The target is LURP-one-related family protein from Saccharibacillus.

Target sequence: MELYFKDNFLSTGVTEIMDDSGTEIGRLDLKSVFSPSVDVYGRSGELFYAGKLETFDLRRRWMVYDANGAEAGELRSKFSFAGRVFEYDAGRRGLYGIQAPFSLEKFSITANDEEIASFANTNKWFSPHAYVLRAPSPRIDLYEWVAVVMGISALLTDGQ
Starting binder sequence: SIEILIRYERNEKGALLSITIFDKDYIIEILFILRKLDDNTFLASITISLYSKEDGDVIADKARRFKITRN

This is the structural model for those sequences.
């Protein structure tokens, strides 16, 4: 299971989500004037997930909402000697660790110390410098992972 | 005792400096990230985080970002 989208963490606007043939299968709308947020759309333009940077109590978290506006999970920073680490808490659907370098070239997503998904920069002919998402597990769908990964940049570099 | 860890990373996309202070019960991290937007424009951010030493969970954090432009 693979999807591709452009590495454009620092600009606003709509970016295509593509399959391995370069066919548009969704869209990613990076909406940020004062508060980082993202909308993730499917092939027919239907909203699948939204992500937003929020402050709860004294800490920042990236909240992910499903198409009905219900909370799907939250992404937050976690300390690790292994580098930049984040935790996506999807409640009953699992707790996932995400490790990435600050330059965001590659992400590793783990559950129970096993890699279940990864993002890597790629040089596909239709989208050079795009991320490819590979996820073997169906518990968190690929469009949800897109919404989650956009939150890593927000937690690393965006204040509010 | 108090231990301090300093990490510096650099590549063509930017630089990271982290200063981590280990207390008895807490870990305090000051994180500076500089990312290049173009030849004359950089995004800088500073994040101060407090983590539980027991499990590494974030207790509190605050961040500010700055746009830096060269003339």
């Amino acid at each position: 299971m693979e999807l591709y989208f452009k590495d454009n963490f620092l600009s606003t606007g709509v970016t295509e989500i593509m399959d391995d043939s370069g066919t548009e299968i969704g869209r990613l709308d990076l909406k940020s004037v004062f508060s980082p947020s993202v909308d993730v759309y499917g092939r027919s333009g239907e909203l699948f997930y939204a992500g937003k940077l929020e402050t709860f109590d004294l800490r920042r978290r990236w909240m992910v909402y499903d198409a009905n506006g219900a909370e799907a999970g939250e992404l937050r920073s976690k300390f690790s000697f292994a580098g930049r680490v984040f935790e996506y808490d999807a409640g009953r659907r699992g707790l996932y660790g995400i490790q990435a370098p600050f330059s965001l070239e590659k992400f590793s997503i783990t559950a129970n110390d096993e890699e279940i998904a990864s993002f890597a920069n790629t040089n596909k002919w239709f989208s050079p410098h795009a991320y490819v998402l590979r996820a073997p597990s169906p518990r968190i769908d690929l469009y949800e992972w897109v919404a989650v990964v956009m939150g890593i940049s927000a937690l690393l570099t965006d204040g509010q | 005792s108090i231990e301090i860890l300093i990490r510096y990373e650099r590549n063509e996309k930017g630089a990271l400096l982290s200063i981590t202070i280990f207390d008895k019960d807490y870990i305090i991290e000051i994180l500076f990230i500089l990312r290049k937007l173009d030849d004359n424009t950089f995004l800088a951010s500073i994040t101060i985080s407090l983590y539980s030493k027991e499990d590494g969970d974030v207790i509190a954090d605050k961040a500010r970002r700055f746009k830096i432009t060269r003339n």

Everything said here about structure or binding is a computed estimate from a structure prediction model, plausible perhaps, but not measured in any experiment.

In each step, the change is made to the parent, meaning the best design so far, and is compared with it.

Step 1: N11F + L37V

Is N11F + L37V something I'd regret ordering, binding-wise?

Result: Probably; predicted binding gets worse, so the starting design remains the parent. Binder N11, on the first strand, only lightly touches target F102 and S103. F11 packs against S103, while V37, on the third strand, still packs against target L10 as L37 did. Elsewhere, binder I33 loses its packing on F102 and R35 its packing on L10. One possible reason is that a bulky aromatic ring fits poorly beside a small polar serine, but the two changes are not separated.

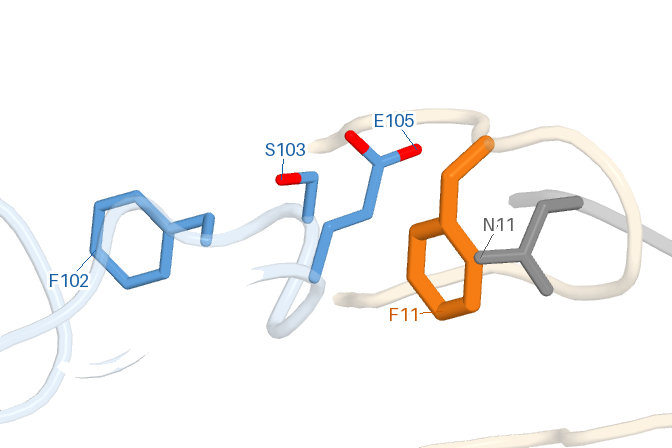
Close-up of N11F, with the old side chain in gray, the new one in orange and target residues F102, S103 and E105 in blue. Throughout, dashed lines are the polar contacts of just the one model drawn; a bond that most other predictions lack is treated as absent in the text.

Step 2: V58I

Characterise the effect of V58I on binding to the target.

Result: Favourable: binding is predicted to improve, and V58I is carried into the new parent. Position 58 sits in a binder loop. V58 makes only slight contact with target R59, R76 and S77, whereas I58 packs against R59 and S77. Isoleucine is one carbon larger than valine and just as greasy, so the likely gain is a fuller contact with no new charge or polar group to satisfy.

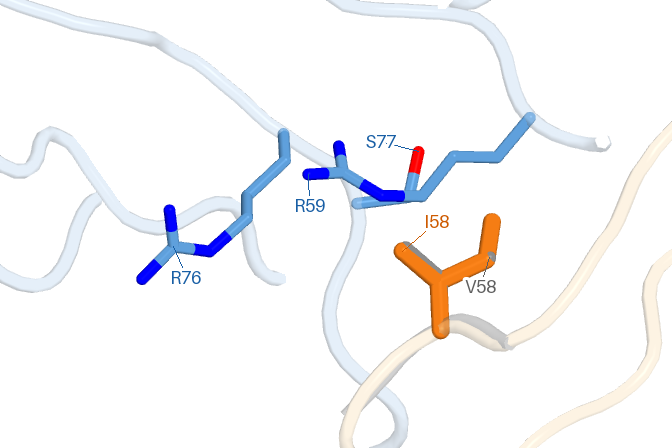
Close-up of V58I beside target residues R59, R76 and S77.

Step 3: N11K + D55T

Is it correct to say that the N11K + D55T variant outperforms the running best in binding the target?

Result: Incorrect; it is predicted to underperform, and the parent stands. In the parent, binder N11 hydrogen-bonds to target S103, and the backbone of D55, in a loop, hydrogen-bonds to target K78. K11 keeps only packing on S103, and T55 merely grazes K78. Binder K13 also loses its packing on S103. The lost hydrogen bonds may explain the drop, though this pair alone cannot say which change matters more.

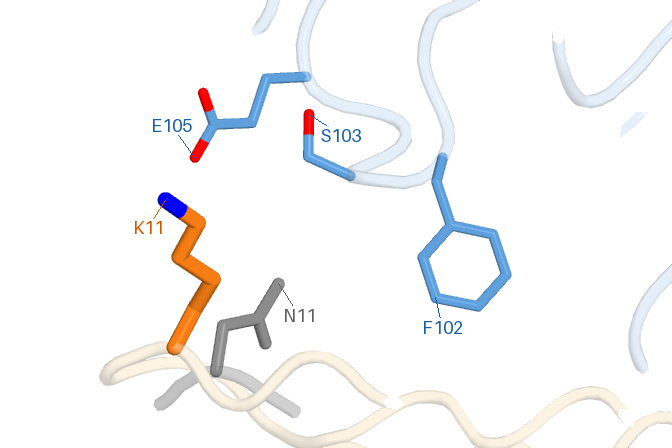
Close-up of N11K, with target residues F102, S103 and E105.

Step 4: N11K

What does N11K do to the binder's affinity for the target?

Result: Lowers it, by prediction, so the parent is kept. With D55 left alone, K11 packs against target S103 and E105 but still gives up the hydrogen bond that N11 makes to S103. Binder K13 and I33 lose packing on S103 and F102, and D55 loses its backbone hydrogen bond to K78 even though it is unchanged. So N11K is enough by itself to hurt the prediction. The likely reason is that the new contacts do not make up for the lost hydrogen bond.

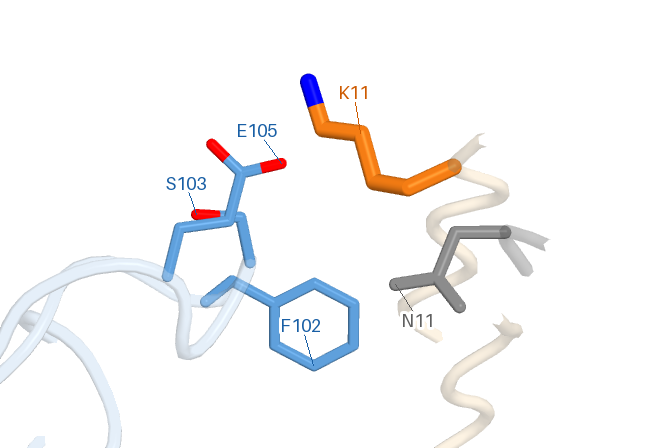
Close-up of N11K on its own, with target residues F102, S103 and E105.

Step 5: I58K + R65K

Is I58K + R65K likely to make the binder stickier toward the target?

Result: No, it is likely much less sticky, and the parent is unchanged. In the parent, I58 packs against target R59 and S77, while R65, on the last strand, packs on T157 and forms a salt bridge with D158. The variant has no reliably predicted placement, so its own contacts cannot be read. One plausible problem is K58, which would put a positive charge near target R59 and R76. K65 keeps the charge of R65, but its share of the loss is unknown.

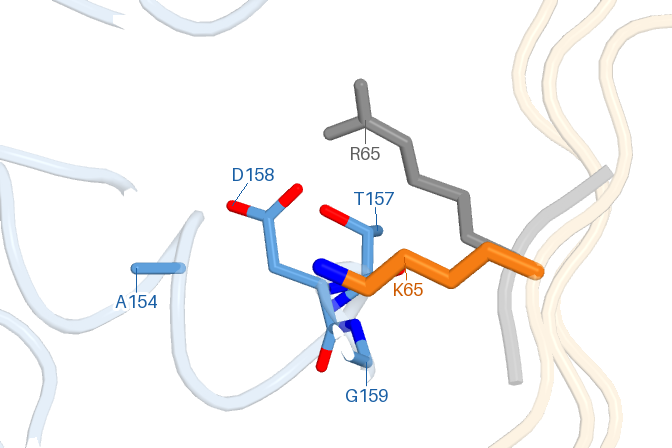
Close-up of R65K, with the variant laid onto the earlier design's pose and target residues A154, T157, D158 and G159 shown.

Step 6: Y51F + G56N

Is Y51F + G56N something I'd regret ordering, binding-wise?

Result: Probably; binding is predicted to get worse, and the parent holds. Y51, on the fourth strand, packs against target S77, K78 and F79, and F51 touches the same three. G56, in the following loop, pairs backbone to backbone with F79; N56 keeps that pairing and adds packing on F79. The listed contacts therefore do not explain the loss. Y51F does remove a polar hydroxyl, but whether that matters here is open.

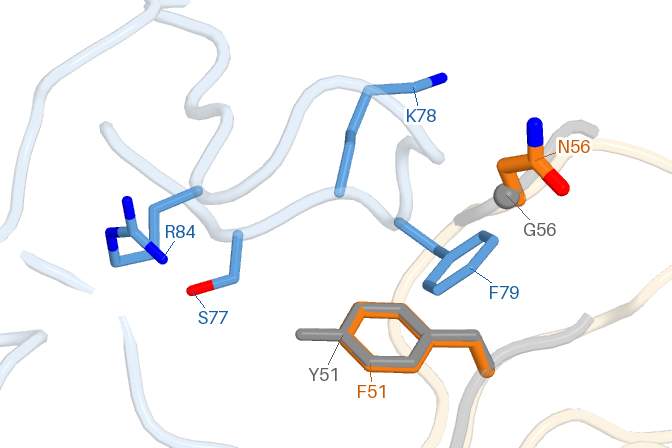
Close-up of Y51F and G56N, with target residues S77, K78, F79 and R84.

Step 7: E29K

Characterise the effect of E29K on binding to the target.

Result: Unfavourable: predicted binding suffers badly, and the parent stays. Binder E29, on the third strand, forms a salt bridge with target R84. K29 has no dependable placement against the target, so no replacement contact can be named. Charge offers a simple explanation: glutamate attracts an arginine, while lysine repels it. This is a single change, so the large predicted loss belongs to it.

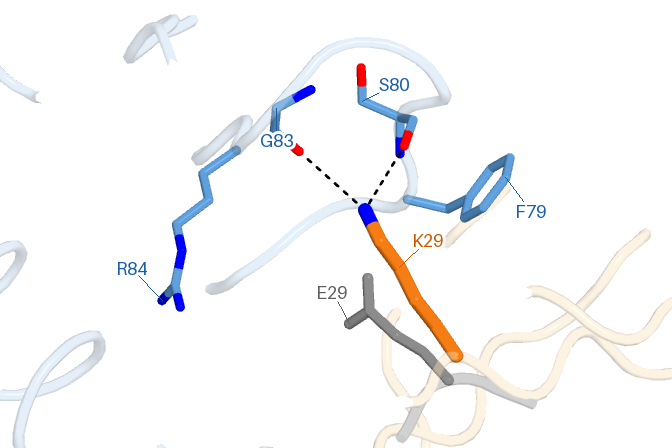
Close-up of E29K, with target residues F79, S80, G83 and R84.

Step 8: A15K + G56N

Is it correct to say that the A15K + G56N variant outperforms the running best in binding the target?

Result: Incorrect; it is predicted to fall far short, and the parent is retained. A15, on the second strand, lightly touches target F102, and K15 finds no steady partner. N56 again keeps the backbone pairing with F79 and packs on it. Away from the changes, binder R7 and N11 lose hydrogen bonds to F81 and S103, and K13 loses its packing on S103. A long charged chain may suit the spot near aromatic F102 poorly, but the pair does not isolate A15K.

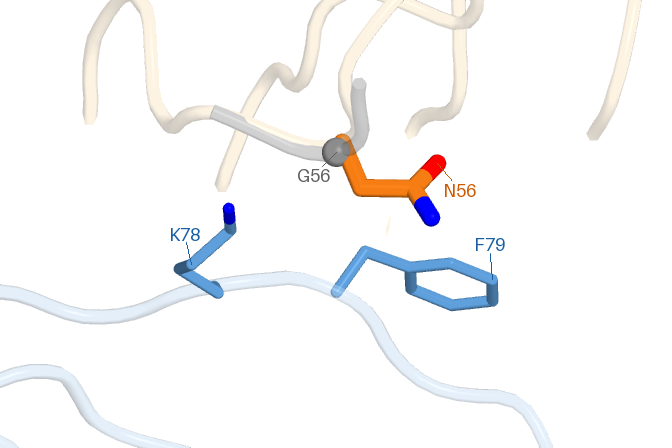
Close-up of G56N, with target residues K78 and F79.

Step 9: I33F + A60L

What does I33F + A60L do to the binder's affinity for the target?

Result: Lowers it sharply, according to the prediction, so the parent does not change. I33, on the third strand, packs against target F102 and L156; F33 keeps F102 but trades L156 for T157. On the last strand, L60 still packs on target L58, as A60 does. The hydrogen bonds from N11 to S103 and from the D55 backbone to K78 disappear. Both new side chains are larger, so crowding is a reasonable guess, with the blame undivided.

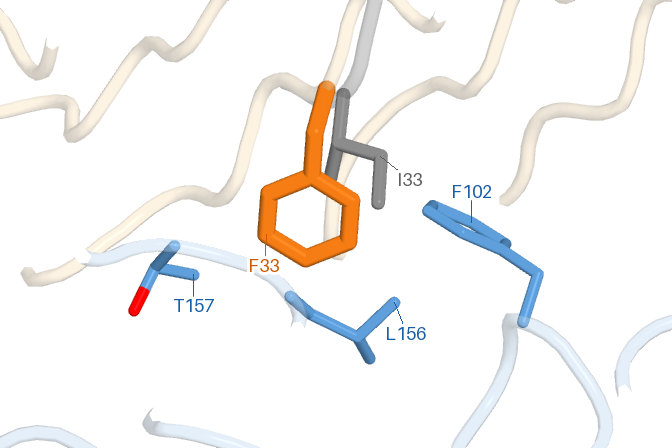
Close-up of I33F, with target residues F102, L156 and T157.

Step 10: R7Y

Is R7Y likely to make the binder stickier toward the target?

Result: No, stickiness is likely about the same, and the parent is kept. The side chain of R7, on the first strand, hydrogen-bonds to the backbone of target F81. Y7 has no steady contact with the target, and R65 loses its packing on T157. Since the predicted result barely moves, the R7 hydrogen bond probably contributes little overall.

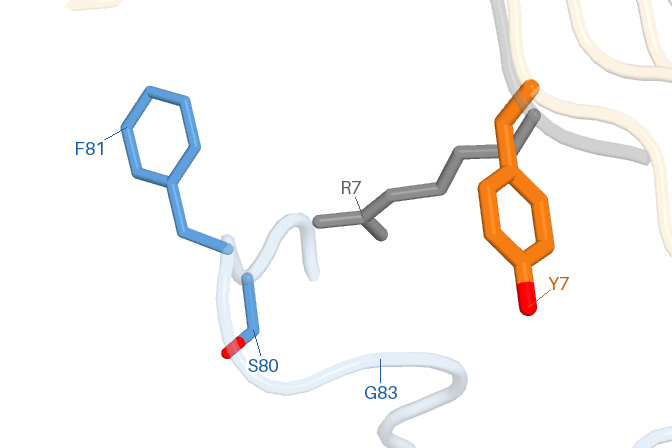
Close-up of R7Y, with target residues S80, F81 and G83.

Step 11: A15M + I58D

Is A15M + I58D something I'd regret ordering, binding-wise?

Result: Probably, and strongly; binding is predicted to get far worse, leaving the parent in place. M15 touches target F102 as lightly as A15 does. D58 gains a salt bridge with target R61 but gives up the packing of I58 on R59 and S77. N11 also loses its hydrogen bond to S103. Perhaps the new salt bridge does not repay the lost greasy contact, though A15M may share the blame.

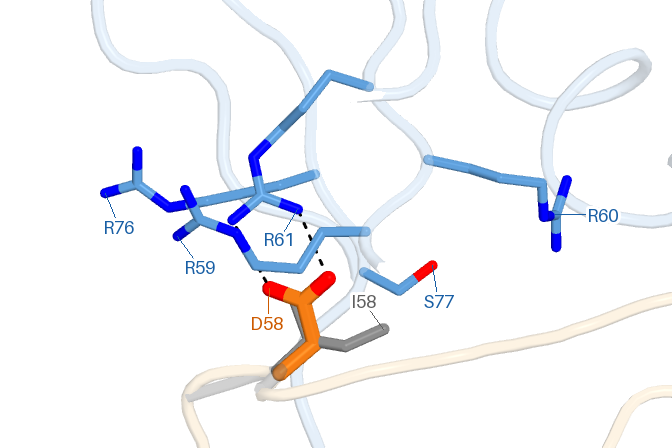
Close-up of I58D, with target residues R59, R60, R61, R76 and S77.

Step 12: I27W

Characterise the effect of I27W on binding to the target.

Result: Unfavourable: binding is expected to suffer, and the parent remains. I27, on the third strand, packs against target F79. W27 reaches both F79 and F81, and K13 gains a salt bridge with E105. Against that, N11 loses its hydrogen bond to S103 and Y51 its packing on S77. Tryptophan is much larger than isoleucine, so its bulk may disturb neighbouring contacts more than its added reach helps.

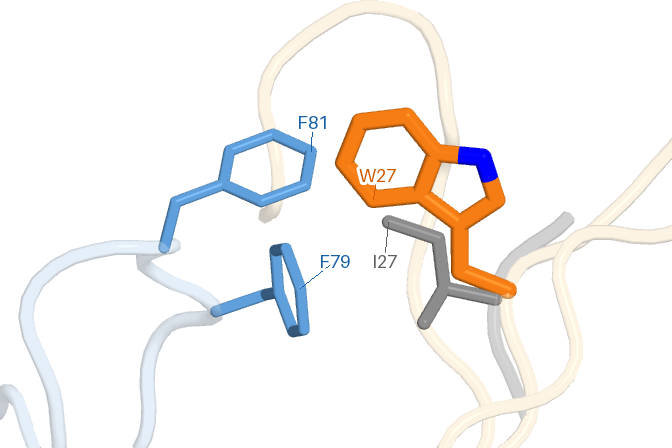
Close-up of I27W, with target residues F79 and F81.

Step 13: T47I + I59L

Is it correct to say that the T47I + I59L variant outperforms the running best in binding the target?

Result: Correct; it is predicted to outperform the parent, and both changes are carried forward. T47, on the fourth strand, lightly touches target R60 and L156, while I47 packs on L156. On the last strand, position 59 only grazes L58 and R59 before and after. S45 moves its hydrogen bond from the backbone of L156 to that of T157, and A63 gains packing on R60. Greasy I47 against greasy L156 is a likely source of the gain, but I59L is not ruled out.

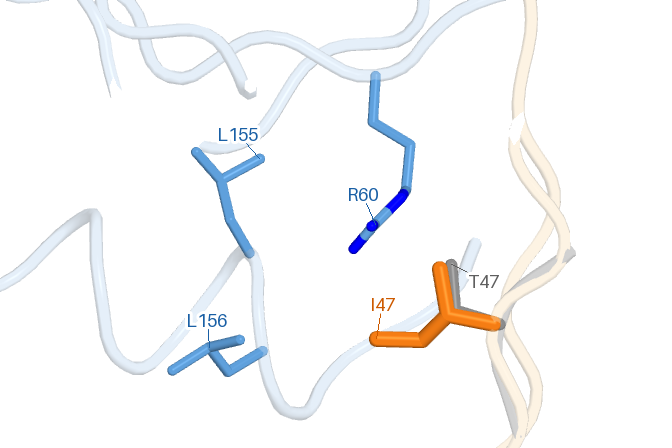
Close-up of T47I, with target residues R60, L155 and L156.

Step 14: E29F + L37K

What does E29F + L37K do to the binder's affinity for the target?

Result: Lowers it greatly, as modelled, so the parent from step 13 stays. Both positions are on the third strand: E29 has its salt bridge with target R84, and L37 packs against target L10. Neither new side chain has a trustworthy placement. F29 cannot form the salt bridge, and K37 would swap a greasy side chain for a charged one beside a leucine. Either could contribute; the pair does not say which dominates.

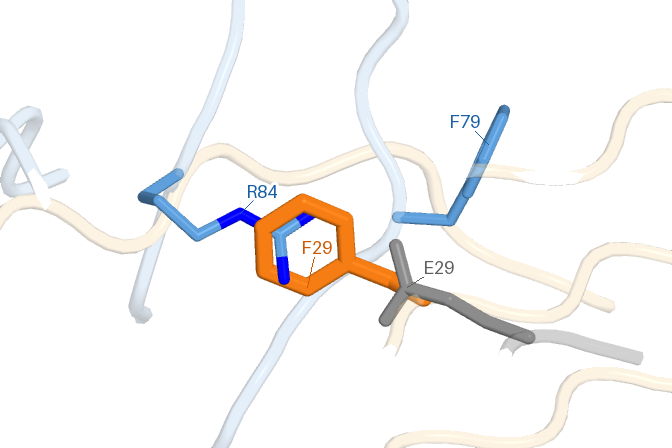
Close-up of E29F, with the variant laid onto the earlier design's pose and target residues F79 and R84 shown.

Step 15: I58V + R65S

Is I58V + R65S likely to make the binder stickier toward the target?

Result: No, it is likely less sticky, and the parent is unchanged. V58 returns to slight contact with target R59, R76 and S77, where I58 packs on S77. S65 replaces the salt bridge from R65 to target D158 with a hydrogen bond to that residue's backbone, while neighbouring R64 picks up a salt bridge with D158. The smaller valine probably costs something, since V58I alone is favoured in step 2. What R65S adds is unclear.

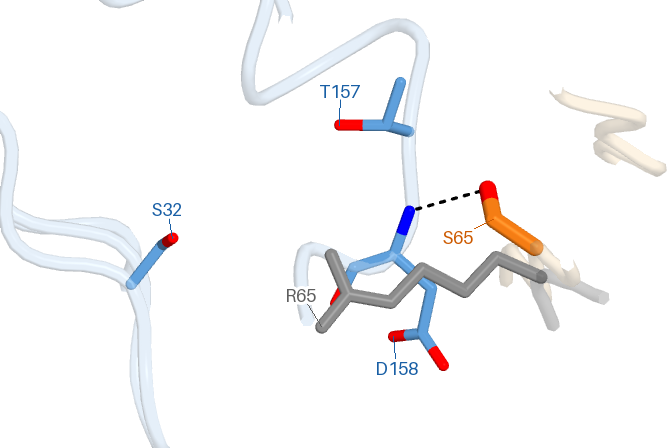
Close-up of R65S, with target residues S32, T157 and D158.

Step 16: T20I + A60V

Is T20I + A60V something I'd regret ordering, binding-wise?

Result: Probably; binding is predicted to get far worse, and the parent is kept. I20, on the second strand, packs on target F79 just as T20 does, and V60 packs on target L58 just as A60 does. The losses lie elsewhere: R7 and N11 lose their hydrogen bonds, and K13 its packing on S103. The contacts at the changed positions do not account for so large a drop, and the two changes are not separated.

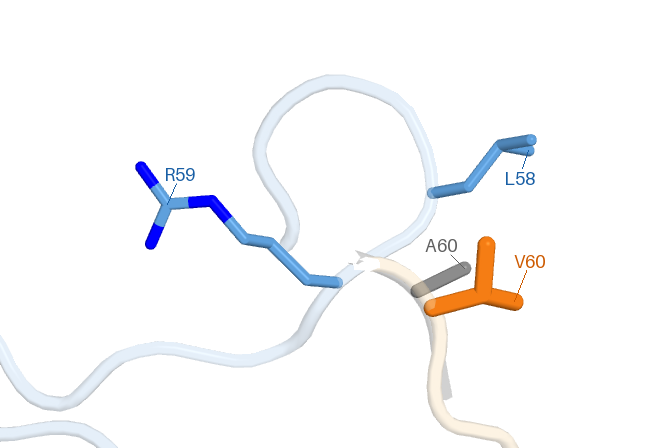
Close-up of A60V, with target residues L58 and R59.

Step 17: S45D

Characterise the effect of S45D on binding to the target.

Result: Unfavourable: predicted binding suffers, so the parent stands. The side chain of S45, on the fourth strand, hydrogen-bonds to the backbone of target T157 and packs on that residue. D45 only skims L156, T157 and D158. A likely reason is charge: aspartate brings a negative group close to the target's own negative D158.

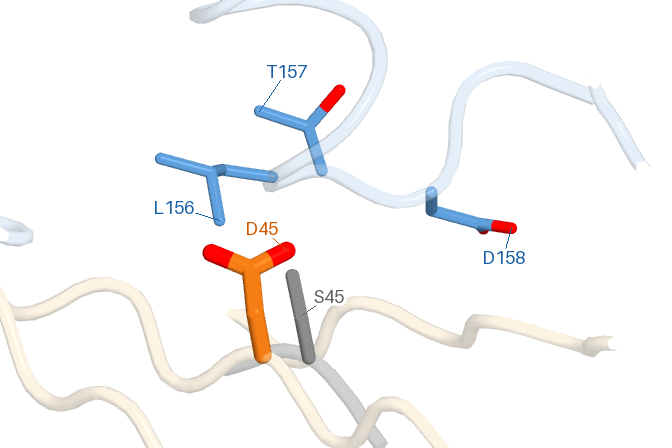
Close-up of S45D, with target residues L156, T157 and D158.

Step 18: L16S

Is it correct to say that the L16S variant outperforms the running best in binding the target?

Result: Incorrect; performance is predicted to be on par, and the parent is retained. L16, on the second strand, packs against target F102, and the smaller, polar S16 still does. That kept contact may be why the exchange costs so little.

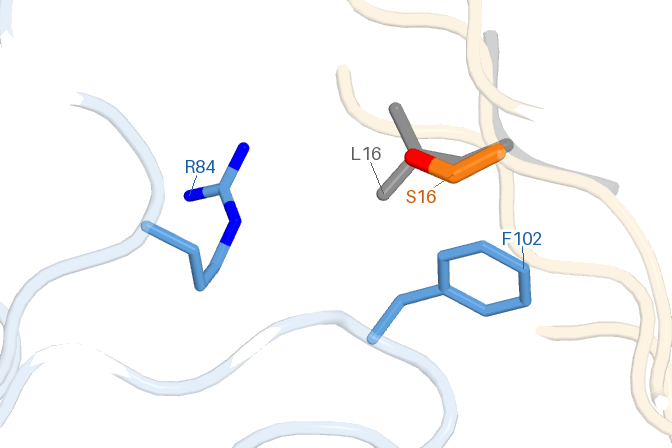
Close-up of L16S, with target residues R84 and F102.

The best design overall is the parent from step 13, which carries V58I, T47I and I59L. It is predicted to bind far better than the starting design.

Final binder sequence: SIEILIRYERNEKGALLSITIFDKDYIIEILFILRKLDDNTFLASIIISLYSKEDGDILADKARRFKITRN

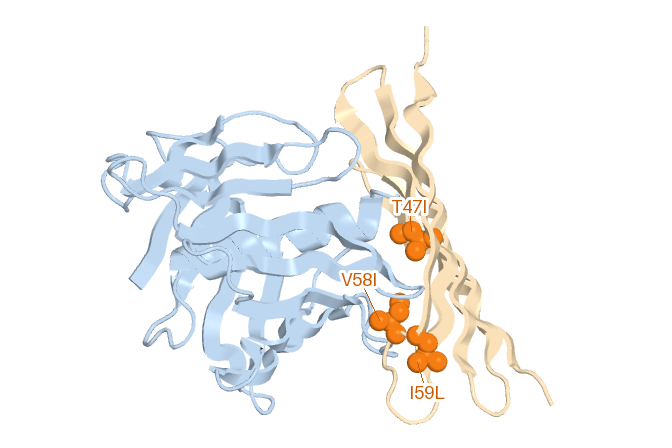
The whole final complex, with the target in pale blue, the binder in pale orange and the changed side chains V58I, T47I and I59L as orange spheres.

What this target wants from a binder

The clearest preference is for a negative side chain at binder position 29, facing target R84. Replacing E29 with lysine alone is predicted to be very costly, and the phenylalanine variant, though paired with L37K, agrees.

Position 58 favors a greasy side chain of isoleucine's size beside target R59 and S77. Valine is predicted to be weaker, and both variants with a charge there fare far worse, though each carries a second change. Position 47 seems to favor isoleucine against target L156, with the doubt that I59L came along.

Small polar side chains suit two places. N11 can hydrogen-bond to target S103, and lysine there is predicted to hurt even alone. S45 serves the backbone of T157, where aspartate is disfavored near D158. At position 27, isoleucine against F79 is preferred to tryptophan.

Some positions look forgiving: R7Y and L16S each leave the prediction about level. Others are unsettled. Larger side chains at position 60 and changes at 15 appear only in variants predicted to do far worse, always with a partner, so leaving both as alanine is the cautious choice. Changes at G56 and R65 also appear only in losing pairs.

Overall, the predictions favor matching charge to charge, filling greasy contacts modestly, and avoiding both like charges and oversized side chains. A new contact is no guarantee: W27 and D58 each gain one in variants that are still predicted to lose.